# Fitting an antibody Fv to an Acinetobacter response regulator

This site poses a problem of mixed chemistry. The target, a response regulator transcription factor from Acinetobacter, presents helices and a connecting loop where arginines and lysines lie beside a tyrosine, neutral amides and glutamates. A binder has to cover the nonpolar parts of these side chains while leaving their polar ends either paired or in water.

Target sequence: MIGSSGLEALSKREIQILEKLSRGCTDAEISESIFLSINTVKWHLRKIYNKLQVRSRMEAMNEAKKQGLIE

Starting Fv: VH: QVQLVQSGAEVKKPGASVKVSCKGSGYTFPNNNMHWVRQAPGQRLEWIGEINPRSANTKYNQKFKGRVTLTVDISASTAYMELSSLRSEDTAVYYCARLLWDDGAPFLDIWGQGTLVTVSS VL: DVVMTQSPLSLPVTPGEPASISCRSSQSLLGDTDVSYLNWYLQKPGQSPQLLIYGASNRDSGVPDRFSGSGSGTDFTLKISRVEAEDVGVYYCMQNAQSPITFGQGTKVEIK

Predicted complex (target, then binder):
Amino acid sequence: MIGSSGLEALSKREIQILEKLSRGCTDAEISESIFLSINTVKWHLRKIYNKLQVRSRMEAMNEAKKQGLIE
Amino acid sequence: QVQLVQSGAEVKKPGASVKVSCKGSGYTFPNNNMHWVRQAPGQRLEWIGEINPRSANTKYNQKFKGRVTLTVDISASTAYMELSSLRSEDTAVYYCARLLWDDGAPFLDIWGQGTLVTVSS
Amino acid sequence: DVVMTQSPLSLPVTPGEPASISCRSSQSLLGDTDVSYLNWYLQKPGQSPQLLIYGASNRDSGVPDRFSGSGSGTDFTLKISRVEAEDVGVYYCMQNAQSPITFGQGTKVEIK
């Protein structure tokens, strides 16, 4: 569910991570399920936060819902 | 060159409303949240709120909830702050500031020049 | 609200001497990606605030290397290794970890 706004769109990886956040997954659970280190997951979270202009995973989920990127 | 240019000073009577504009240039306006901060004479900086131009999502300091409205006009690359039911205590310089990210940290990198709003009878 | 407390509130300095400003937060400013959301601003007389330090320790582009930030969690410090006349003004710490964003009281640095 990638936004169509023409702004720096979230990558497939970033959407995958957002979907796991919306299901309540921890960084460790995301790391394990998509075969990335926890540091790499945190790096992706920082990129997601920048693109959504939010400061935390809770804010990221709220913003993504408002933009229709996740349920 | 990234710039935020605000509308000019305003003098208002108690009970009126004021709408301050903030035009961004030199960057892709919808990419960054716009924050609003005020400073009463001799006082510390006080955060008013923020708006995400893409979603129109807003967050307000509860001190101002019910009196402040943040909006954007993307086609004009302009953010607006409207403060209603003005009181003398609302006399302050009002700033807009752009949220930027670098090295995994958020910060307000560019500030407008400020708009003095004076509330007096 | 996260309370930001600066010390000292007034800091008269002699040009060429070091200066140090403390900022303490009532709650941790560590984000969930292990970055401290603490920023330092300088407001020179009659001007808008200008960014000095972000993420507790990163200098903004064009900020002289005599400015350095340190700390994490709840305790942060801004140091000026050799104060110059252009450094006078009010220094604010700011947290961007939680809404509402909050600022310290300010530290007025002036030449004595």

Numbering runs sequentially along each chain and follows no antibody scheme. All structures and effects on binding are computed, and none has been tested experimentally. Each round is compared with the reference, the best design up to that point.

## 1. Heavy-chain N33K

The N33K variant is predicted to keep about the same affinity. In CDR-H1, Asn33 rests against target Gln53 and hydrogen-bonds with it, whereas lysine finds no lasting partner. The pose shifts, breaking the salt bridge from heavy-chain Glu50 to target Arg55 but bringing heavy-chain Trp101 against target Gln53, Val54 and Arg55. Gains and losses may cancel, and the starting design remains the reference.

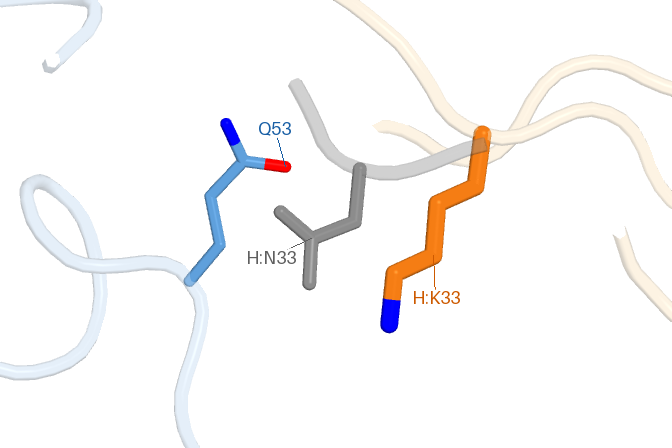
Heavy-chain N33K beside target Gln53, with the old side chain gray, the new one orange and the target blue. Dashes in these pictures mark polar contacts in a single prediction; the discussion ignores those that don't recur across predictions.

## 2. Heavy-chain W101Y

In silico, the W101Y variant's affinity falls far below the reference. Trp101 in CDR-H3 lies against target Tyr49 and Asn50. The tyrosine variant cannot be placed reliably, so no new contacts explain the loss. One possibility is that this spot accepts an aromatic ring but offers no partner for a hydroxyl. Tryptophan stays.

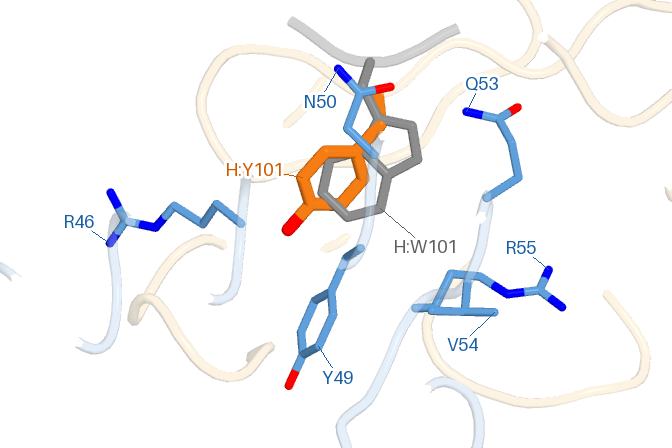
Heavy-chain W101Y laid onto the reference pose, near target Tyr49, Asn50 and Gln53.

## 3. Heavy-chain P30F

P30F is expected to leave the Fv binding about as tightly. Pro30 in CDR-H1 touches target Leu7, while phenylalanine makes no consistent contact. New packing elsewhere, including heavy-chain Ser55 against target Lys66, may compensate, or the Leu7 contact may simply matter little. The reference is unchanged.

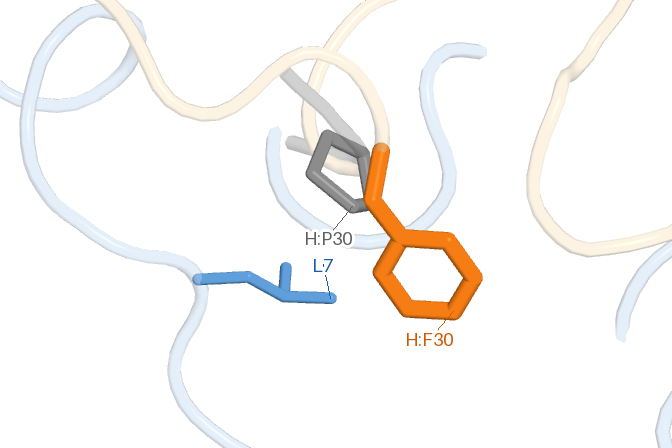
Heavy-chain P30F with target Leu7.

## 4. Light-chain N96D

The N96D variant gains predicted affinity. Asn96 in CDR-L3 hydrogen-bonds to target Arg55. Aspartate, nearly the same shape but charged, packs against that arginine and forms a salt bridge and a backbone hydrogen bond with it. Light-chain Thr33 also gains a hydrogen bond to target Arg46, so the benefit may reflect wider adjustments as well as charge pairing. This variant becomes the reference.

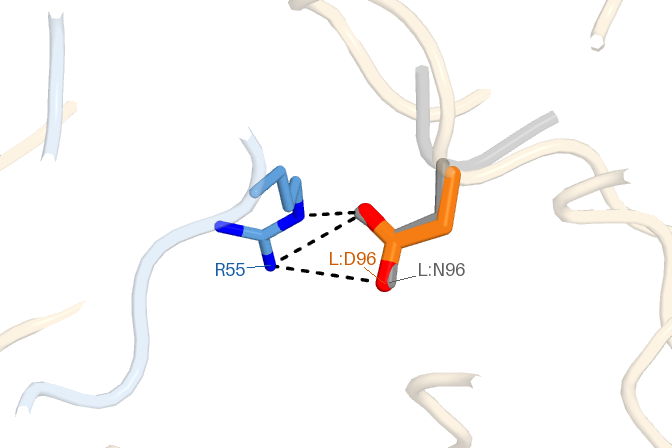
Light-chain N96D with target Arg55.

## 5. Light-chain D32K

Computed affinity declines sharply with D32K. Asp32 in CDR-L1 sits against target Tyr49 and hydrogen-bonds to both that residue and the backbone of target Arg57. The variant has no dependable pose. Lysine's side chain cannot accept hydrogen bonds and brings positive charge to a basic surface, either of which could explain the loss. The mutation is dropped.

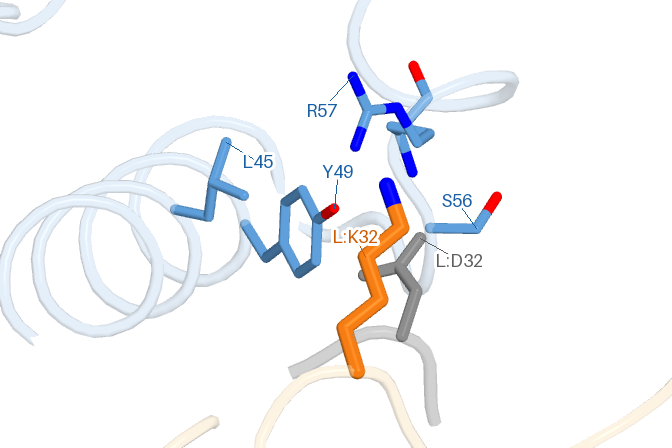
Light-chain D32K laid onto the reference pose, near target Leu45, Tyr49, Ser56 and Arg57.

## 6. Heavy-chain N57T

N57T is predicted to leave the Fv binding more tightly. In the current reference, Asn57 of CDR-H2 only grazes target Glu63 and Lys66, whereas threonine hydrogen-bonds to both. A hydroxyl can donate and accept at once, which plausibly suits an acid and a base on neighboring helical turns. N57T joins light-chain N96D in the reference.

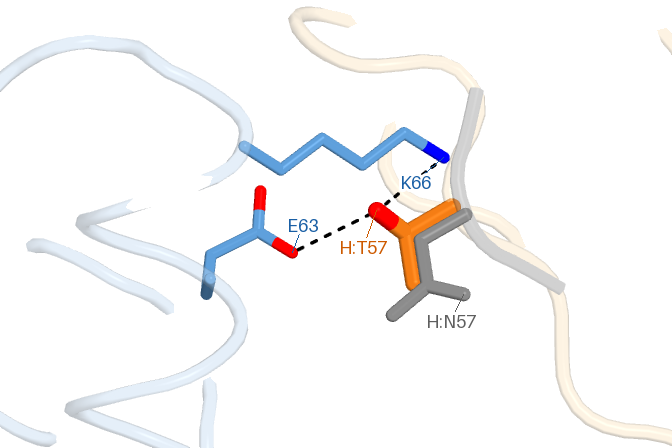
Heavy-chain N57T with target Glu63 and Lys66.

## 7. Heavy-chain L99H + light-chain T33D

The L99H + T33D variant suffers a large loss of modelled affinity. Heavy-chain Leu99 in CDR-H3 packs against target Gln53 and Arg55, which histidine hardly reaches. Light-chain Thr33 in CDR-L1 nestles among target Lys42, Leu45, Arg46 and Tyr49 and hydrogen-bonds to Arg46. Aspartate keeps only the Arg46 packing, despite its complementary charge. Light-chain Tyr37 also loses its hydrogen bond to the target backbone. Either mutation could be responsible, and neither is kept.

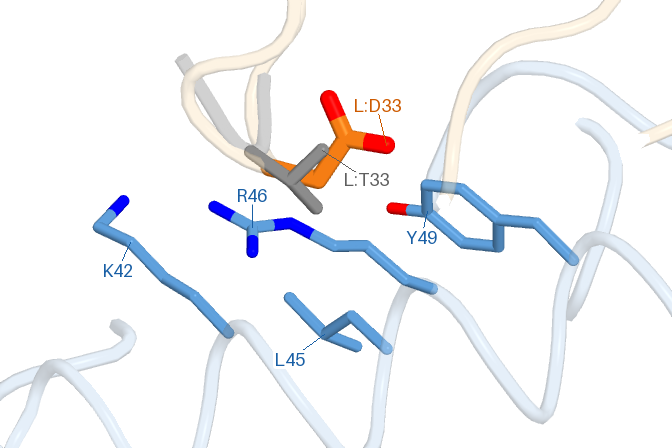
Light-chain T33D with target Lys42, Leu45, Arg46 and Tyr49.

## 8. Light-chain T33N

In silico, T33N lowers affinity greatly relative to the reference. Asparagine preserves the backbone hydrogen bond to target Arg46 but gives up threonine's side-chain bond and its packing along the helix. Threonine's compact branch and methyl group probably fit here in a way that neither an amide nor a carboxylate can copy. Thr33 stays.

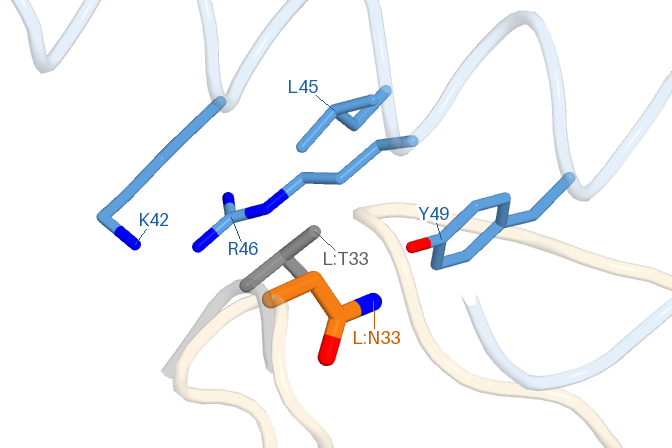
Light-chain T33N with target Lys42, Leu45, Arg46 and Tyr49.

## 9. Heavy-chain S55D

S55D is expected to leave the Fv binding less tightly. Ser55 in CDR-H2 hydrogen-bonds to target Glu63, while aspartate merely brushes target Lys66. Heavy-chain Thr57 also loses its bond to Glu63, and heavy-chain Asn33 its bond to the backbone of target Gln53. Replacing a donor with an acid beside a glutamate likely creates repulsion that unsettles the neighbors. Serine is retained.

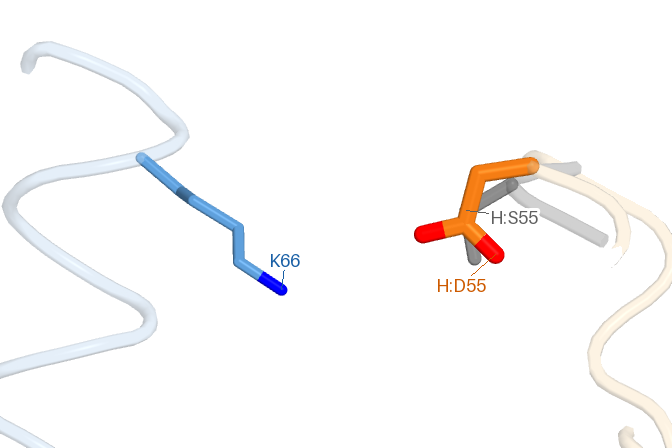
Heavy-chain S55D near target Lys66, with the reference binder laid onto the new pose.

## 10. Light-chain Y37S

The Y37S variant loses predicted affinity. Tyr37 in CDR-L1 lies against target Arg55 and hydrogen-bonds to its backbone, and serine appears too short to do either. Other contacts rearrange, including a new salt bridge from heavy-chain Asp103 to target Arg46, but apparently do not make up the difference. The reference keeps tyrosine.

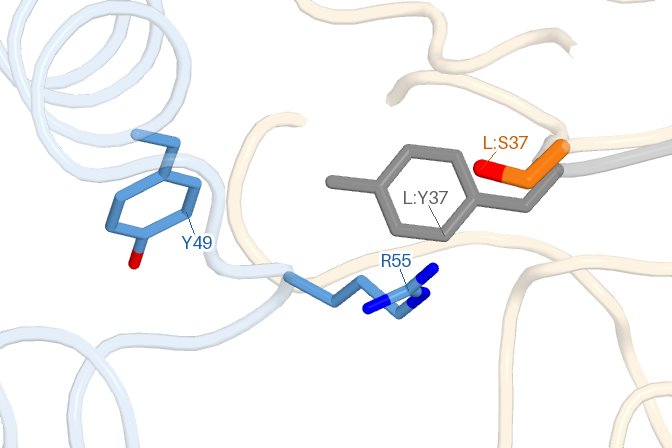
Light-chain Y37S with target Tyr49 and Arg55.

## 11. Light-chain D32K

Against a reference that now carries heavy-chain N57T, D32K again causes a steep decline in computed affinity. Asp32 still bonds to target Tyr49 and the Arg57 backbone, and the lysine variant again yields no reliable pose. The added CDR-H2 hydrogen bonds seem unable to offset this charge reversal, so aspartate stays.

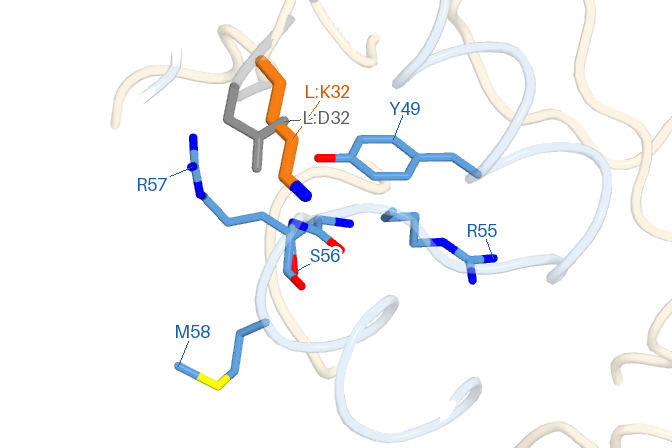
Light-chain D32K laid onto the reference pose, near target Tyr49, Arg55 and Arg57.

## 12. Heavy-chain L99Q

L99Q is predicted to leave the Fv binding far less tightly. Leucine's packing on target Gln53 and Arg55 disappears, and glutamine holds no stable contact. The pose shifts, loosening light-chain Thr33 and breaking the salt bridge from light-chain Asp34 to target Lys42. A nonpolar side chain here may help seat the whole Fv, which also fits histidine's poor contact in round 7. Leucine remains.

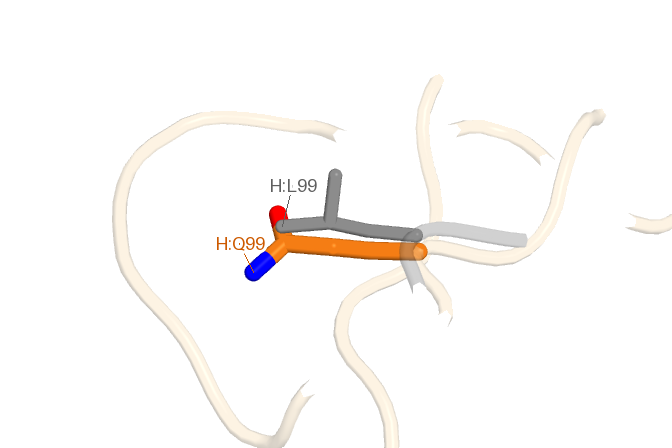
Heavy-chain L99Q, with the reference binder laid onto the new pose.

## 13. Heavy-chain N31K + light-chain T33N

The N31K + T33N variant loses modelled affinity. Heavy-chain Asn31 in CDR-H1 only skims target Glu8 and Gln53, and lysine is similarly marginal near Leu7 and Gln53. Light-chain Asn33 keeps packing and a backbone bond with target Arg46 but lacks threonine's broader fit. The loss is milder than with T33N alone, so N31K may soften it, though its own contacts do not show how. Neither mutation is carried forward.

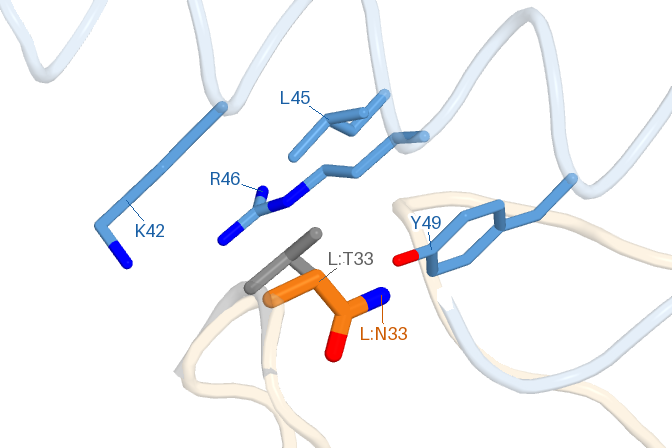
Light-chain T33N among target Lys42, Leu45, Arg46 and Tyr49.

## 14. Heavy-chain W101F + light-chain S99T

In silico, the W101F + S99T variant's affinity improves over the reference. Heavy-chain Phe101 keeps tryptophan's contacts with target Tyr49 and Asn50 and adds Gln53 and Val54. Target Arg46 gains a salt bridge with heavy-chain Asp103 while losing a hydrogen bond to light-chain Thr33. Light-chain position 99, in CDR-L3, has no persistent target contact before or after.

A better fit for the smaller, wholly nonpolar ring is plausible and agrees with the hydroxyl penalty suggested in round 2. Neither mutation is tested alone, however, so the gain belongs to the pair, and both enter the reference.

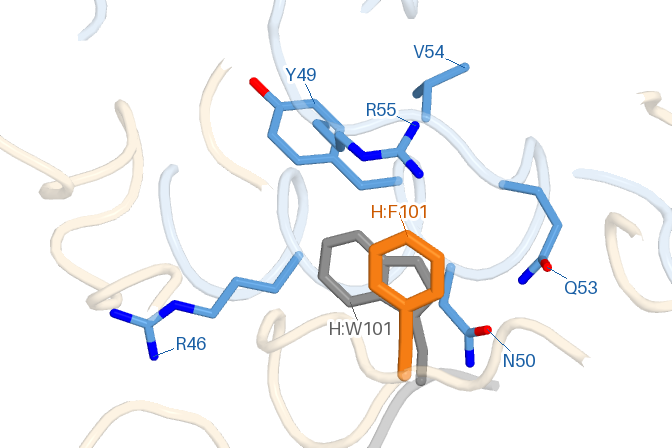
Heavy-chain W101F with target Tyr49, Asn50, Gln53 and Val54.

## 15. Light-chain D96N

D96N is expected to leave the Fv binding about as tightly. Reversing round 4 reduces the interaction with target Arg55 to hydrogen bonding, while heavy-chain Lys59 gains packing against target Glu59. The contacts do not clearly explain why losing the salt bridge costs so little, and its value may depend on the surrounding interface. The reference retains Asp96.

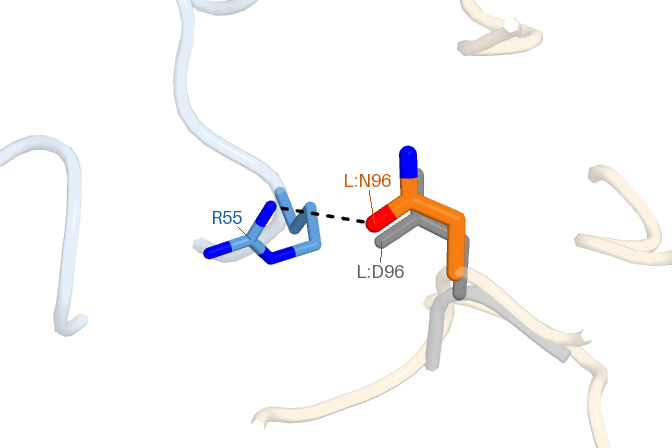
Light-chain D96N with target Arg55.

## The resulting design

The best design overall comes from round 14, with heavy-chain N57T + W101F and light-chain N96D + S99T. Its predicted binding is far better than that of the starting Fv, and its interface is modelled with confidence.

Final Fv: VH: QVQLVQSGAEVKKPGASVKVSCKGSGYTFPNNNMHWVRQAPGQRLEWIGEINPRSATTKYNQKFKGRVTLTVDISASTAYMELSSLRSEDTAVYYCARLLFDDGAPFLDIWGQGTLVTVSS VL: DVVMTQSPLSLPVTPGEPASISCRSSQSLLGDTDVSYLNWYLQKPGQSPQLLIYGASNRDSGVPDRFSGSGSGTDFTLKISRVEAEDVGVYYCMQDAQTPITFGQGTKVEIK

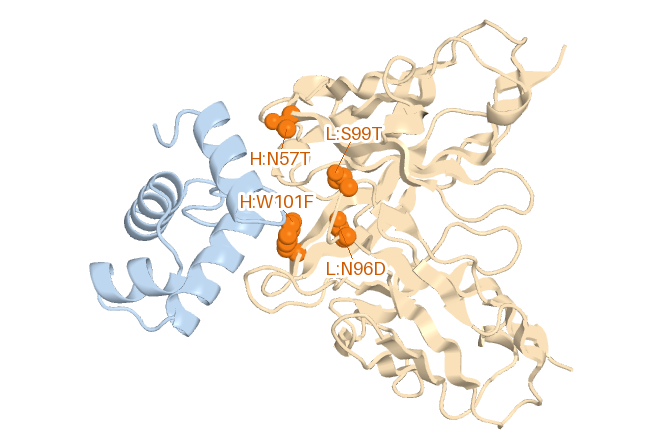
The final complex, with the target pale blue, the binder pale orange and side chains that differ from the start as orange spheres.

## What this target wants from a binder

Along the target helix bearing Arg46 and Tyr49, the predictions favor close fit from CDR-L1: a short hydrogen-bond acceptor such as light-chain Asp32, followed by the small, branched Thr33. Around target Asn50 and Gln53 they favor nonpolar CDR-H3 side chains, namely heavy-chain Leu99 and an aromatic ring without a hydroxyl at heavy-chain position 101.

Target Arg55 is well served by the reach of light-chain Tyr37 and a polar partner at light-chain position 96, where aspartate matches or beats asparagine depending on context. Near target Glu63 and Lys66, the models prefer small hydroxyl residues, heavy-chain Ser55 and Thr57. Heavy-chain positions 30 and 33 tolerate the substitutions tried.

In the light chain, the predictions argue against lysine at 32, asparagine or probably aspartate at 33, and serine at 37. In the heavy chain, they argue against an acid at 55, a polar residue at 99 and tyrosine at 101. Although the site is rich in basic residues, added negative charge appears to help only where it preserves the local fit.